The surface this antibody covers is formed by two helical stretches of the target and the loops beside them, with an exposed run of backbone in the middle. The target is a macrophage migration inhibitory factor family protein from Pentapetalae, and the binder is an antibody Fv. Every effect on binding described here is estimated from computed models of the complex and their interfaces, with nothing measured.

Target sequence: MPCLYITTNVNFDGVNTDPFHSEVTGAIASIVGRPQNLVMVVLKGSIEIVFGGNKEAAAYAEIVSMGGITKQVKRELISTVGSILHTHFSIHPSRFIFKVFDMTSLPLPSKL

Starting antibody: VH: QVQLVQSGAEVKKPGASVKVSCKAFGYTFTSYNIHWVRQAPGQGLEWVGWIRPNNGNTNYAQKFQGRVTMTRDTSISTAYMELSRLRSDDTAVYYCARNRKYTTAMAIWGQGTMVTVSS VL: DIQMTQSPSSVSASVGDRVTIACRASESISKNLNWYQQRPGKAPQLLIYAASTLQSGVPSRFSGSGSGTDFTLTINSLQPEDFATYYCQQPWSIPLTFGGGTKLEIK

The two are predicted to dock like this:
């Protein structure tokens, strides 16, 4: 079940984010090969971000998925989510950091 | 030219299996899903399942679970659908289709493969 | 499974008419609805995705609306090439499901 978590300094007051949520949900579902109803997207705006010494528009995102994250899937997720953020919120790709986790590859604590 | 080209028509007896191929042209095969959709003569569209060629993930409609296998060969940009234990109500045109960029909507369709199951 | 119910099952109209096709989902699918056109003897073609967004290359006389369970496809100023069967489809949950189709006949 893919979960995309996005934080940004972009302010969403008075902004309809439904088109963003719809597009990014469909993109994630398509890229990882899961039904749309199993995709979660969390969008948090108005977060203080300093990157490269300035407060211009920026985003940090993470995605966690239970398998299916190949090298190409990872590249497509980064490129596509970055493109969607740029189109909808004017966040330049050079100011977007994206971390991809495949849960099937996460180490389990050896002392539970 | 983005296109999907399917294998030719098949005639099968009940109890047999059929494997339909779908060769992709003009795009990066591993970047998109391949859906399989069937249409019985004079009937509507029925989704069979999909495969993501890059990672091999599949999703099947429950009614086909256990009878359908979707595979791909990324070296020749080809997807396959195999349906086993055929019966007369499996007679249909079988389409492969590729999703639109950024959605699961089926934007590019193959020409269809007629599969006839008769005794 | 999410059942998709289309109405009417067929409609006759003249060139230049406005035609509306309804689609109902058995449970809420938000705006997650696609529309396809299938001309006789041809594969389906995507018209609309996300309820209201036109696929590239689709004429602006086609429009979609709705959210939740009730959706419509509208064809303004019907053209001869619009003779086809139209299907709604939900991409929300497995199995992906289509409506029964609406056959549009041009008088």
């Amino acid at each position: 079940m893919p979960c995309l978590y996005i934080t940004t300094n972009v302010n969403f007051d008075g902004v309809n984010t439904d088109p963003f949520h719809s597009e990014v949900t469909g993109a994630i579902a398509s890229i990882v090969g899961r039904p749309q109803n199993l995709v979660m997207v969390v969008l948090k705006g108005s977060i203080e971000i300093v990157f490269g010494g300035n407060k211009e528009a920026a985003a940090y995102a993470e995605i966690v998925s239970m398998g299916g994250i190949t090298k190409q899937v990872k590249r497509e997720l980064i490129s596509t989510v970055g493109s969607i953020l740029h189109t909808h919120f004017s966040i330049h790709p050079s100011r977007f950091i994206f971390k991809v986790f495949d849960m099937t590859s996460l180490p389990l604590p050896s002392k539970l | 030219q983005v296109q999907l080209v399917q294998s030719g028509a098949e005639v099968k007896k009940p109890g047999a299996s059929v494997k339909v191929s779908c060769k992709a042209f003009g795009y990066t095969f591993t970047s998109y899903n391949i859906h399989w959709v069937r249409q019985a003569p004079g009937q509507g569209l029925e989704w069979v399942g999909w495969i993501r060629p890059n990672n091999g993930n599949t999703n099947y409609a429950q009614k086909f679970q256990g009878r359908v296998t979707m595979t791909r060969d990324t070296s020749i940009s080809t997807a396959y659908m195999e349906l086993s234990r055929l019966r007369s109500d499996d007679t249909a045109v079988y389409y492969c289709a590729r999703n639109r960029k950024y959605t699961t909507a089926m934007a590019i369709w193959g020409q269809g493969t007629m599969v006839t199951v008769s005794s | 499974d999410i059942q998709m119910t289309q109405s009417p099952s067929s409609v006759s109209a003249s060139v230049g008419d406005r035609v509306t096709i309804a689609c109902r989902a058995s449970e809420s699918i938000s705006k997650n609805l696609n529309w396809y056109q299938q001309r006789p003897g041809k594969a389906p073609q995507l018209l609309i995705y996300a309820a209201s967004t036109l696929q590239s290359g689709v004429p602006s006389r086609f429009s979609g609306s709705g959210s939740g369970t009730d959706f419509t496809l509208t064809i303004n100023s019907l053209q001869p090439e619009d003779f086809a069967t139209y299907y709604c489809q939900q991409p929300w949950s497995i199995p992906l499901t289509f409506g029964g189709g609406t056959k549009l006949e041009i008088k």

Residues are numbered sequentially along each chain, without an antibody numbering scheme. Each round mutates the parent sequence, meaning the best design so far.

What does heavy-chain p.Asn54Asp/p.Asn59Gly do? In CDR-H2, Asn54 hydrogen-bonds to target Thr70 and Gln72 and touches Val73, while Asn59 bonds to the backbone of target Gly33. Computed binding goes down sharply, and the parent sequence stays. No reliable pose emerges, so the added charge, the flexible glycine or both could be responsible.

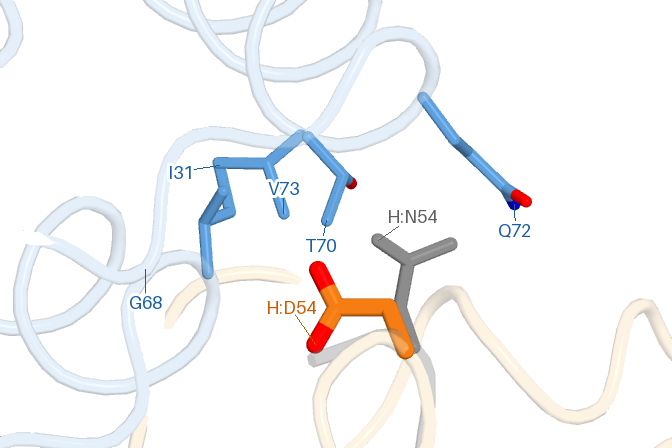
Heavy-chain p.Asn54Asp laid onto the parent pose, with the old side chain gray, the new one orange, and target residues including Thr70, Gln72 and Val73 blue. In every panel, a dashed line is a polar contact in that particular model; the text counts only contacts that most of the models share.

How does heavy-chain p.Asn55Arg fare? This CDR-H2 asparagine rests against target Gly68 and hydrogen-bonds to its backbone. The mutation sends computed binding far down and is dropped. The new contacts are uncertain, but a long, charged side chain may fit poorly where a short amide meets the loop.

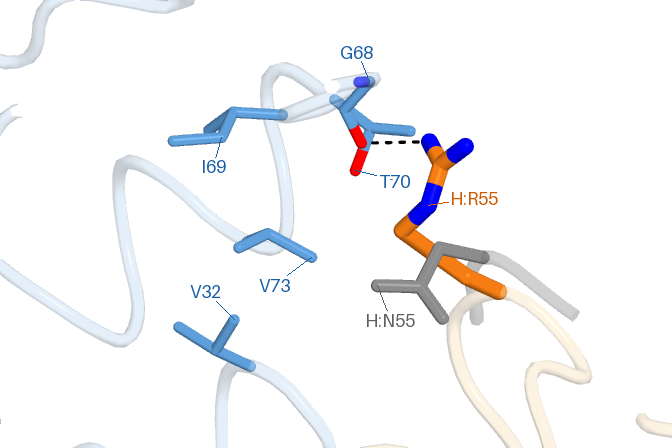
Heavy-chain p.Asn55Arg beside target Val32, Gly68 and Thr70.

What follows from heavy-chain p.Ser31Asn/light-chain p.Ile94Tyr? Ser31, in CDR-H1, hydrogen-bonds to target Gln72 and Glu76, and Ile94, in CDR-L3, lies against target Pro35. Computed binding goes down, so neither is kept. Both replacements are larger and might crowd their partners, though the model is too unsure to show it.

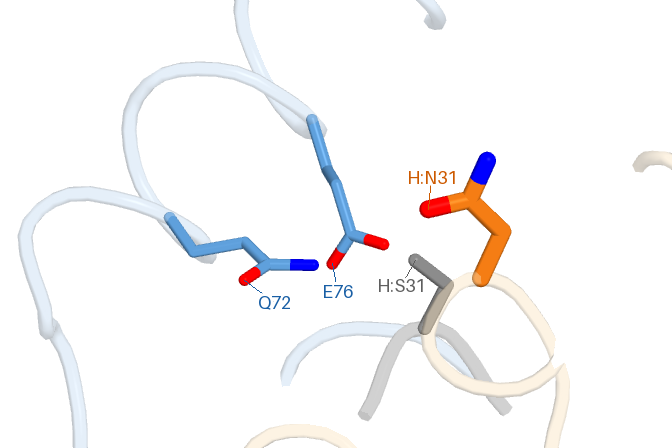
Heavy-chain p.Ser31Asn with target Gln72 and Glu76.

And heavy-chain p.Arg52Leu? From CDR-H2, Arg52 forms a salt bridge with target Glu76, bonds to the Ile31 backbone and touches Ile31 and Gly33. Computed binding goes down steeply, and arginine stays. No dependable pose is found, but leucine has neither a charge nor side-chain hydrogen-bond donors, which probably explains the loss.

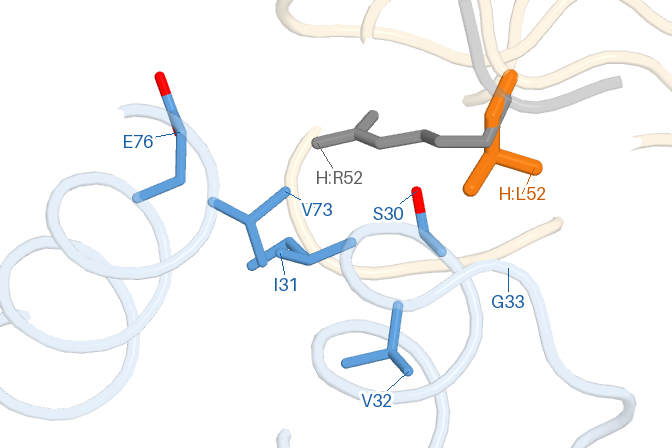
Heavy-chain p.Arg52Leu among target Ile31, Gly33 and Glu76.

What happens in CDR-H3 with heavy-chain p.Asn99Lys/p.Thr104Leu? Asn99 hydrogen-bonds to target Ser30, while Thr104 leans on that serine and bonds to target Gln36. The pair takes computed binding a long way down and is discarded. The antibody cannot be placed with confidence; perhaps there is too little room for longer side chains against this helix.

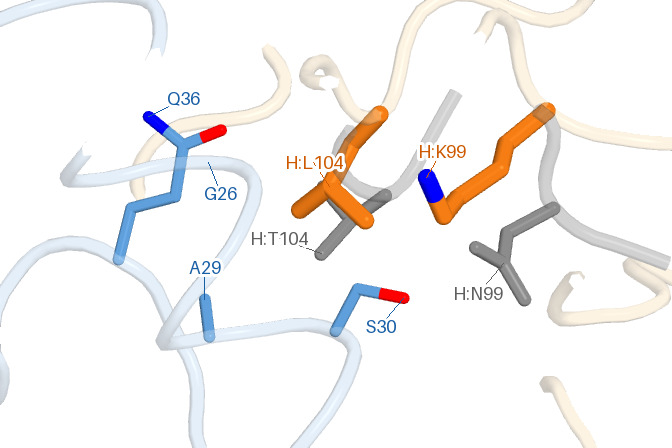
Heavy-chain p.Asn99Lys/p.Thr104Leu near target Ala29, Ser30 and Gln36.

Where does heavy-chain p.Asn33Gly/p.Arg52Ile lead? Asn33, in CDR-H1, touches target Ser30 and bonds to its backbone, and Arg52 holds target Ile31 and Glu76. Computed binding goes down heavily, leaving the parent sequence unchanged. The pose is unresolved. Losing arginine could be enough, given the leucine result, so this round says little about Asn33.

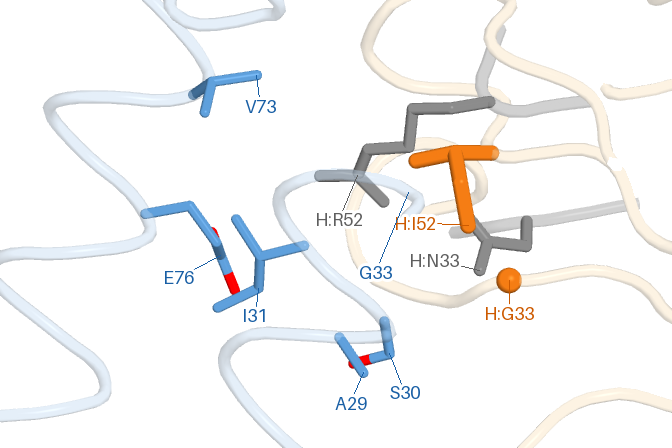
Heavy-chain p.Asn33Gly/p.Arg52Ile with target Ser30, Ile31 and Glu76.

What does heavy-chain p.Ser31Leu do on its own? It removes the hydroxyl that bonds to target Gln72 and Glu76. Computed binding goes down, and serine is retained. There is no trustworthy geometry to inspect, but a bulkier, nonpolar group is plausibly a poor partner for these polar residues.

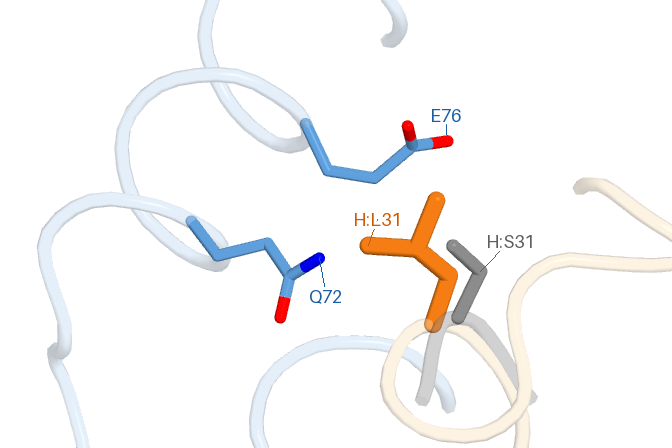
Heavy-chain p.Ser31Leu facing target Gln72 and Glu76.

How about heavy-chain p.Tyr102Asn? This CDR-H3 tyrosine lies across target Glu23, Ala27 and Thr80, and its backbone bonds to that of Ala27. Computed binding goes up greatly, and the variant becomes the parent sequence. Asn102 keeps the backbone bond and the contact with Ala27 but no longer reaches Glu23 or Thr80, and heavy-chain Asn99 loses its bond to target Ser30. The contacts alone do not explain the gain. Possibly a smaller side chain lets the loop sit more comfortably against the helix.

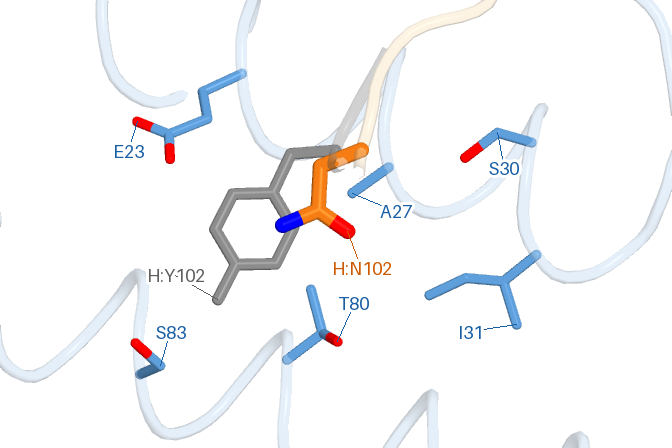
Heavy-chain p.Tyr102Asn beside target Glu23, Ala27 and Thr80.

What comes of heavy-chain p.Ser31Phe/light-chain p.Trp92Tyr? Ser31 bonds to target Gln72 and Glu76, while Trp92, in CDR-L3, covers target Gln36 and Asn37 and shares a backbone bond with the latter. Computed binding goes down, and the pair is set aside. Phe31 touches the serine's partners without hydrogen bonding, and Tyr92 holds Asn37 but loses Gln36. Heavy-chain Trp50 also loses its bond to target Gly33, and heavy-chain Asn54 its packing against target Thr70. Either mutation could account for the decline.

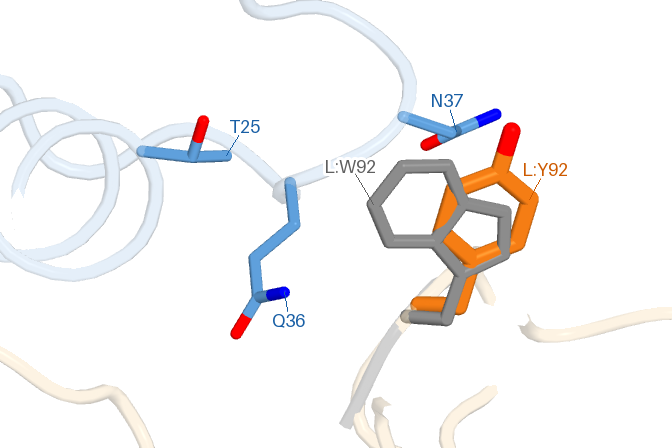
Light-chain p.Trp92Tyr with target Thr25, Gln36 and Asn37.

Which way does heavy-chain p.Ser31Arg/p.Arg52Trp move things? Both original residues engage target Glu76, the serine by a hydrogen bond and the arginine by a salt bridge. Computed binding goes far down, and neither mutation is carried forward. No convincing pose results. Apparently an arginine at heavy-chain position 31 cannot stand in for Arg52, at least alongside a bulky tryptophan.

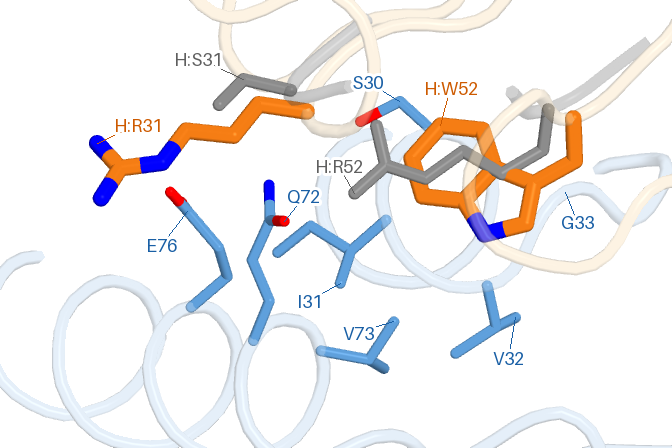
Heavy-chain p.Ser31Arg/p.Arg52Trp around target Ile31, Gln72 and Glu76.

What is the effect of heavy-chain p.Asn59Met? In the current parent sequence, Asn59 bonds to the backbone of target Gly33 and touches Pro35. Computed binding goes down, so asparagine remains. Met59 keeps the proline contact without the bond. Elsewhere, heavy-chain Trp50 loses its Gly33 bond and light-chain Ser93 leaves target Asn37, while heavy-chain Arg52 gains a bond to the target Ser30 backbone. These scattered changes suggest that the longer side chain disturbs the surrounding fit.

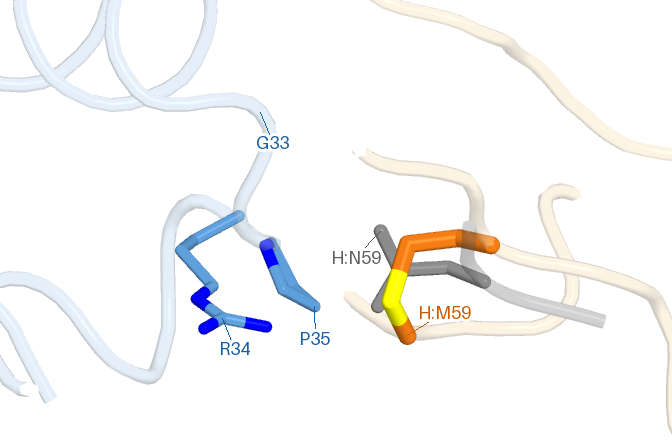
Heavy-chain p.Asn59Met next to target Gly33, Arg34 and Pro35.

How does the complex respond to heavy-chain p.Arg52Tyr/p.Asn57Glu? Arg52 pairs with target Glu76, and Asn57, also in CDR-H2, bonds to target Arg34 and the Val32 backbone. Computed binding goes down by a wide margin, and the parent sequence stands. Glutamate could in principle pair with Arg34, but no credible pose supports that, and removing Arg52 may again dominate.

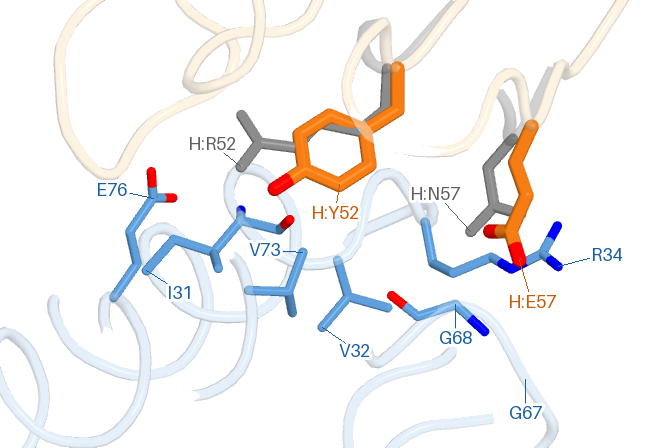
Heavy-chain p.Arg52Tyr/p.Asn57Glu laid onto the parent pose, near target Val32, Arg34 and Glu76.

What about heavy-chain p.Arg52Met/p.Asn54Gln? Arg52 contacts target Ile31, Gly33 and Glu76, and Asn54 bonds to target Thr70 and Gln72. Down goes computed binding, by a large amount, and the pair is rejected. Gln54 preserves the asparagine's contacts, whereas Met52 only rests on target Val32. Heavy-chain Trp50 and Asn55 also lose bonds to the target backbone. The pattern points toward the missing arginine, although glutamine is not tested alone.

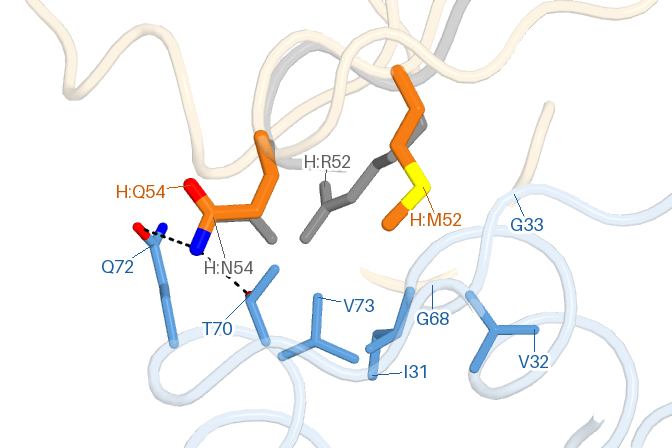
Heavy-chain p.Arg52Met/p.Asn54Gln with target Val32, Thr70 and Gln72.

What does light-chain p.Trp92Ser bring? The tryptophan spans target Gln36 and Asn37, with a backbone bond to Asn37. Computed binding goes down sharply, and tryptophan stays. Ser92 retains only the backbone bond. New packing of heavy-chain Thr104 against target Ala29 and light-chain Pro91 against target Gln36 does not compensate, suggesting that the broad ring itself matters.

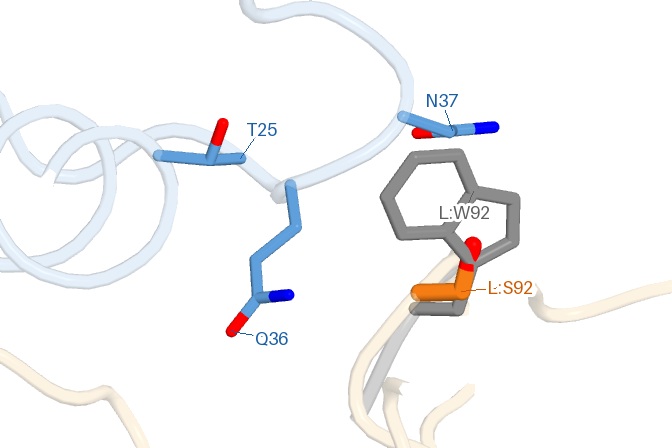
Light-chain p.Trp92Ser beside target Gln36 and Asn37.

How does heavy-chain p.Thr58Ile/light-chain p.Leu96Phe turn out? Thr58, in CDR-H2, just grazes target Arg34, and Leu96, in CDR-L3, makes no consistent contact with the target. Computed binding goes up, and both mutations join the parent sequence. Ile58 remains marginal, while Phe96 reaches target Pro35. The gain comes even though heavy-chain Trp50 and Asn59 lose their bonds to target Gly33 and heavy-chain Arg52 stops touching it. Aromatic rings often pack well against proline, making Phe96 a plausible contributor, but this round cannot separate the two mutations.

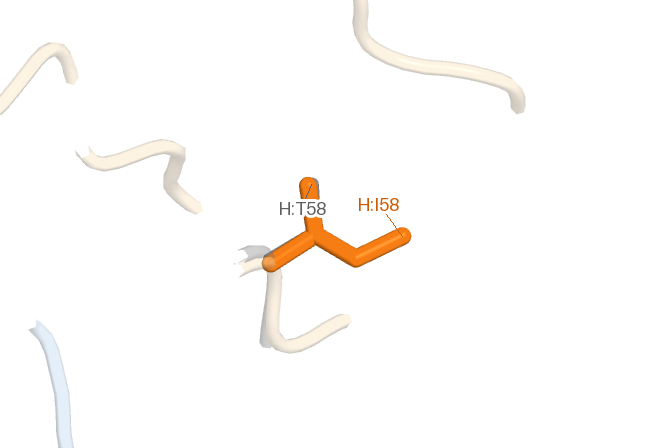
Heavy-chain p.Thr58Ile, with no target residue close enough to be drawn.

What does heavy-chain p.Asn102Tyr do in this background? Asn102 touches target Ala27 and shares a backbone bond with it. With tyrosine restored, computed binding goes down, so asparagine is kept. Tyr102 maintains those interactions and adds contact with target Thr80. As with the opposite mutation, the contacts do not explain the result, though the ring may carry a cost in fit.

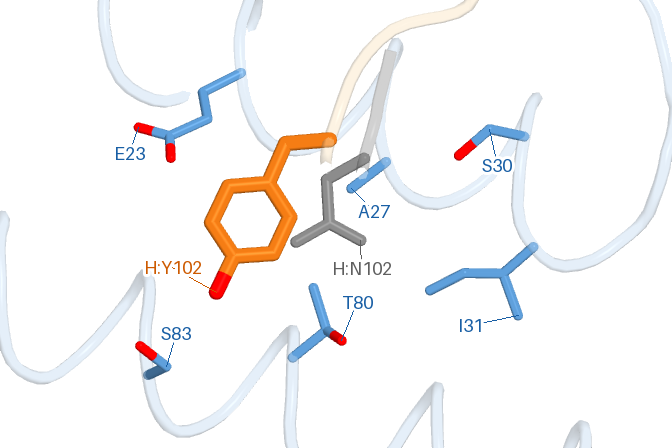
Heavy-chain p.Asn102Tyr near target Glu23, Ala27 and Thr80.

The best design overall carries heavy-chain p.Thr58Ile/p.Tyr102Asn and light-chain p.Leu96Phe. Its computed binding is far above that of the starting antibody, and its interface is predicted with moderate confidence.

Final antibody: VH: QVQLVQSGAEVKKPGASVKVSCKAFGYTFTSYNIHWVRQAPGQGLEWVGWIRPNNGNINYAQKFQGRVTMTRDTSISTAYMELSRLRSDDTAVYYCARNRKNTTAMAIWGQGTMVTVSS VL: DIQMTQSPSSVSASVGDRVTIACRASESISKNLNWYQQRPGKAPQLLIYAASTLQSGVPSRFSGSGSGTDFTLTINSLQPEDFATYYCQQPWSIPFTFGGGTKLEIK

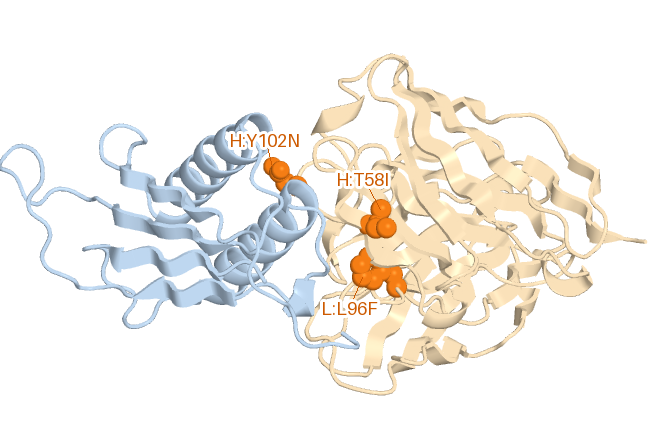
The whole final complex, with the target pale blue, the antibody pale orange and the side chains that differ from the start as orange spheres.

The predictions favor a binder that meets this target's polar side chains and exposed backbone with precisely sized partners. In the heavy chain, that means Arg52 to pair with target Glu76, a small hydroxyl at position 31 for target Gln72 and Glu76, and a short amide at 55 beside target Gly68. Asparagine is also preferred to methionine at heavy-chain 59 and to tyrosine at heavy-chain 102. Heavy-chain Asn33, Asn54 and Asn57 supply further modelled hydrogen bonds, although their individual importance is untested.

In the light chain, the predictions favor broad packing surfaces: Trp92 over target Gln36 and Asn37, and Ile94 and Phe96 against target Pro35, with Phe96 supported only together with heavy-chain Ile58. They argue against neutral replacements for heavy-chain Arg52, extra bulk at heavy-chain 31, 55 or 102, and a smaller side chain at light-chain 92.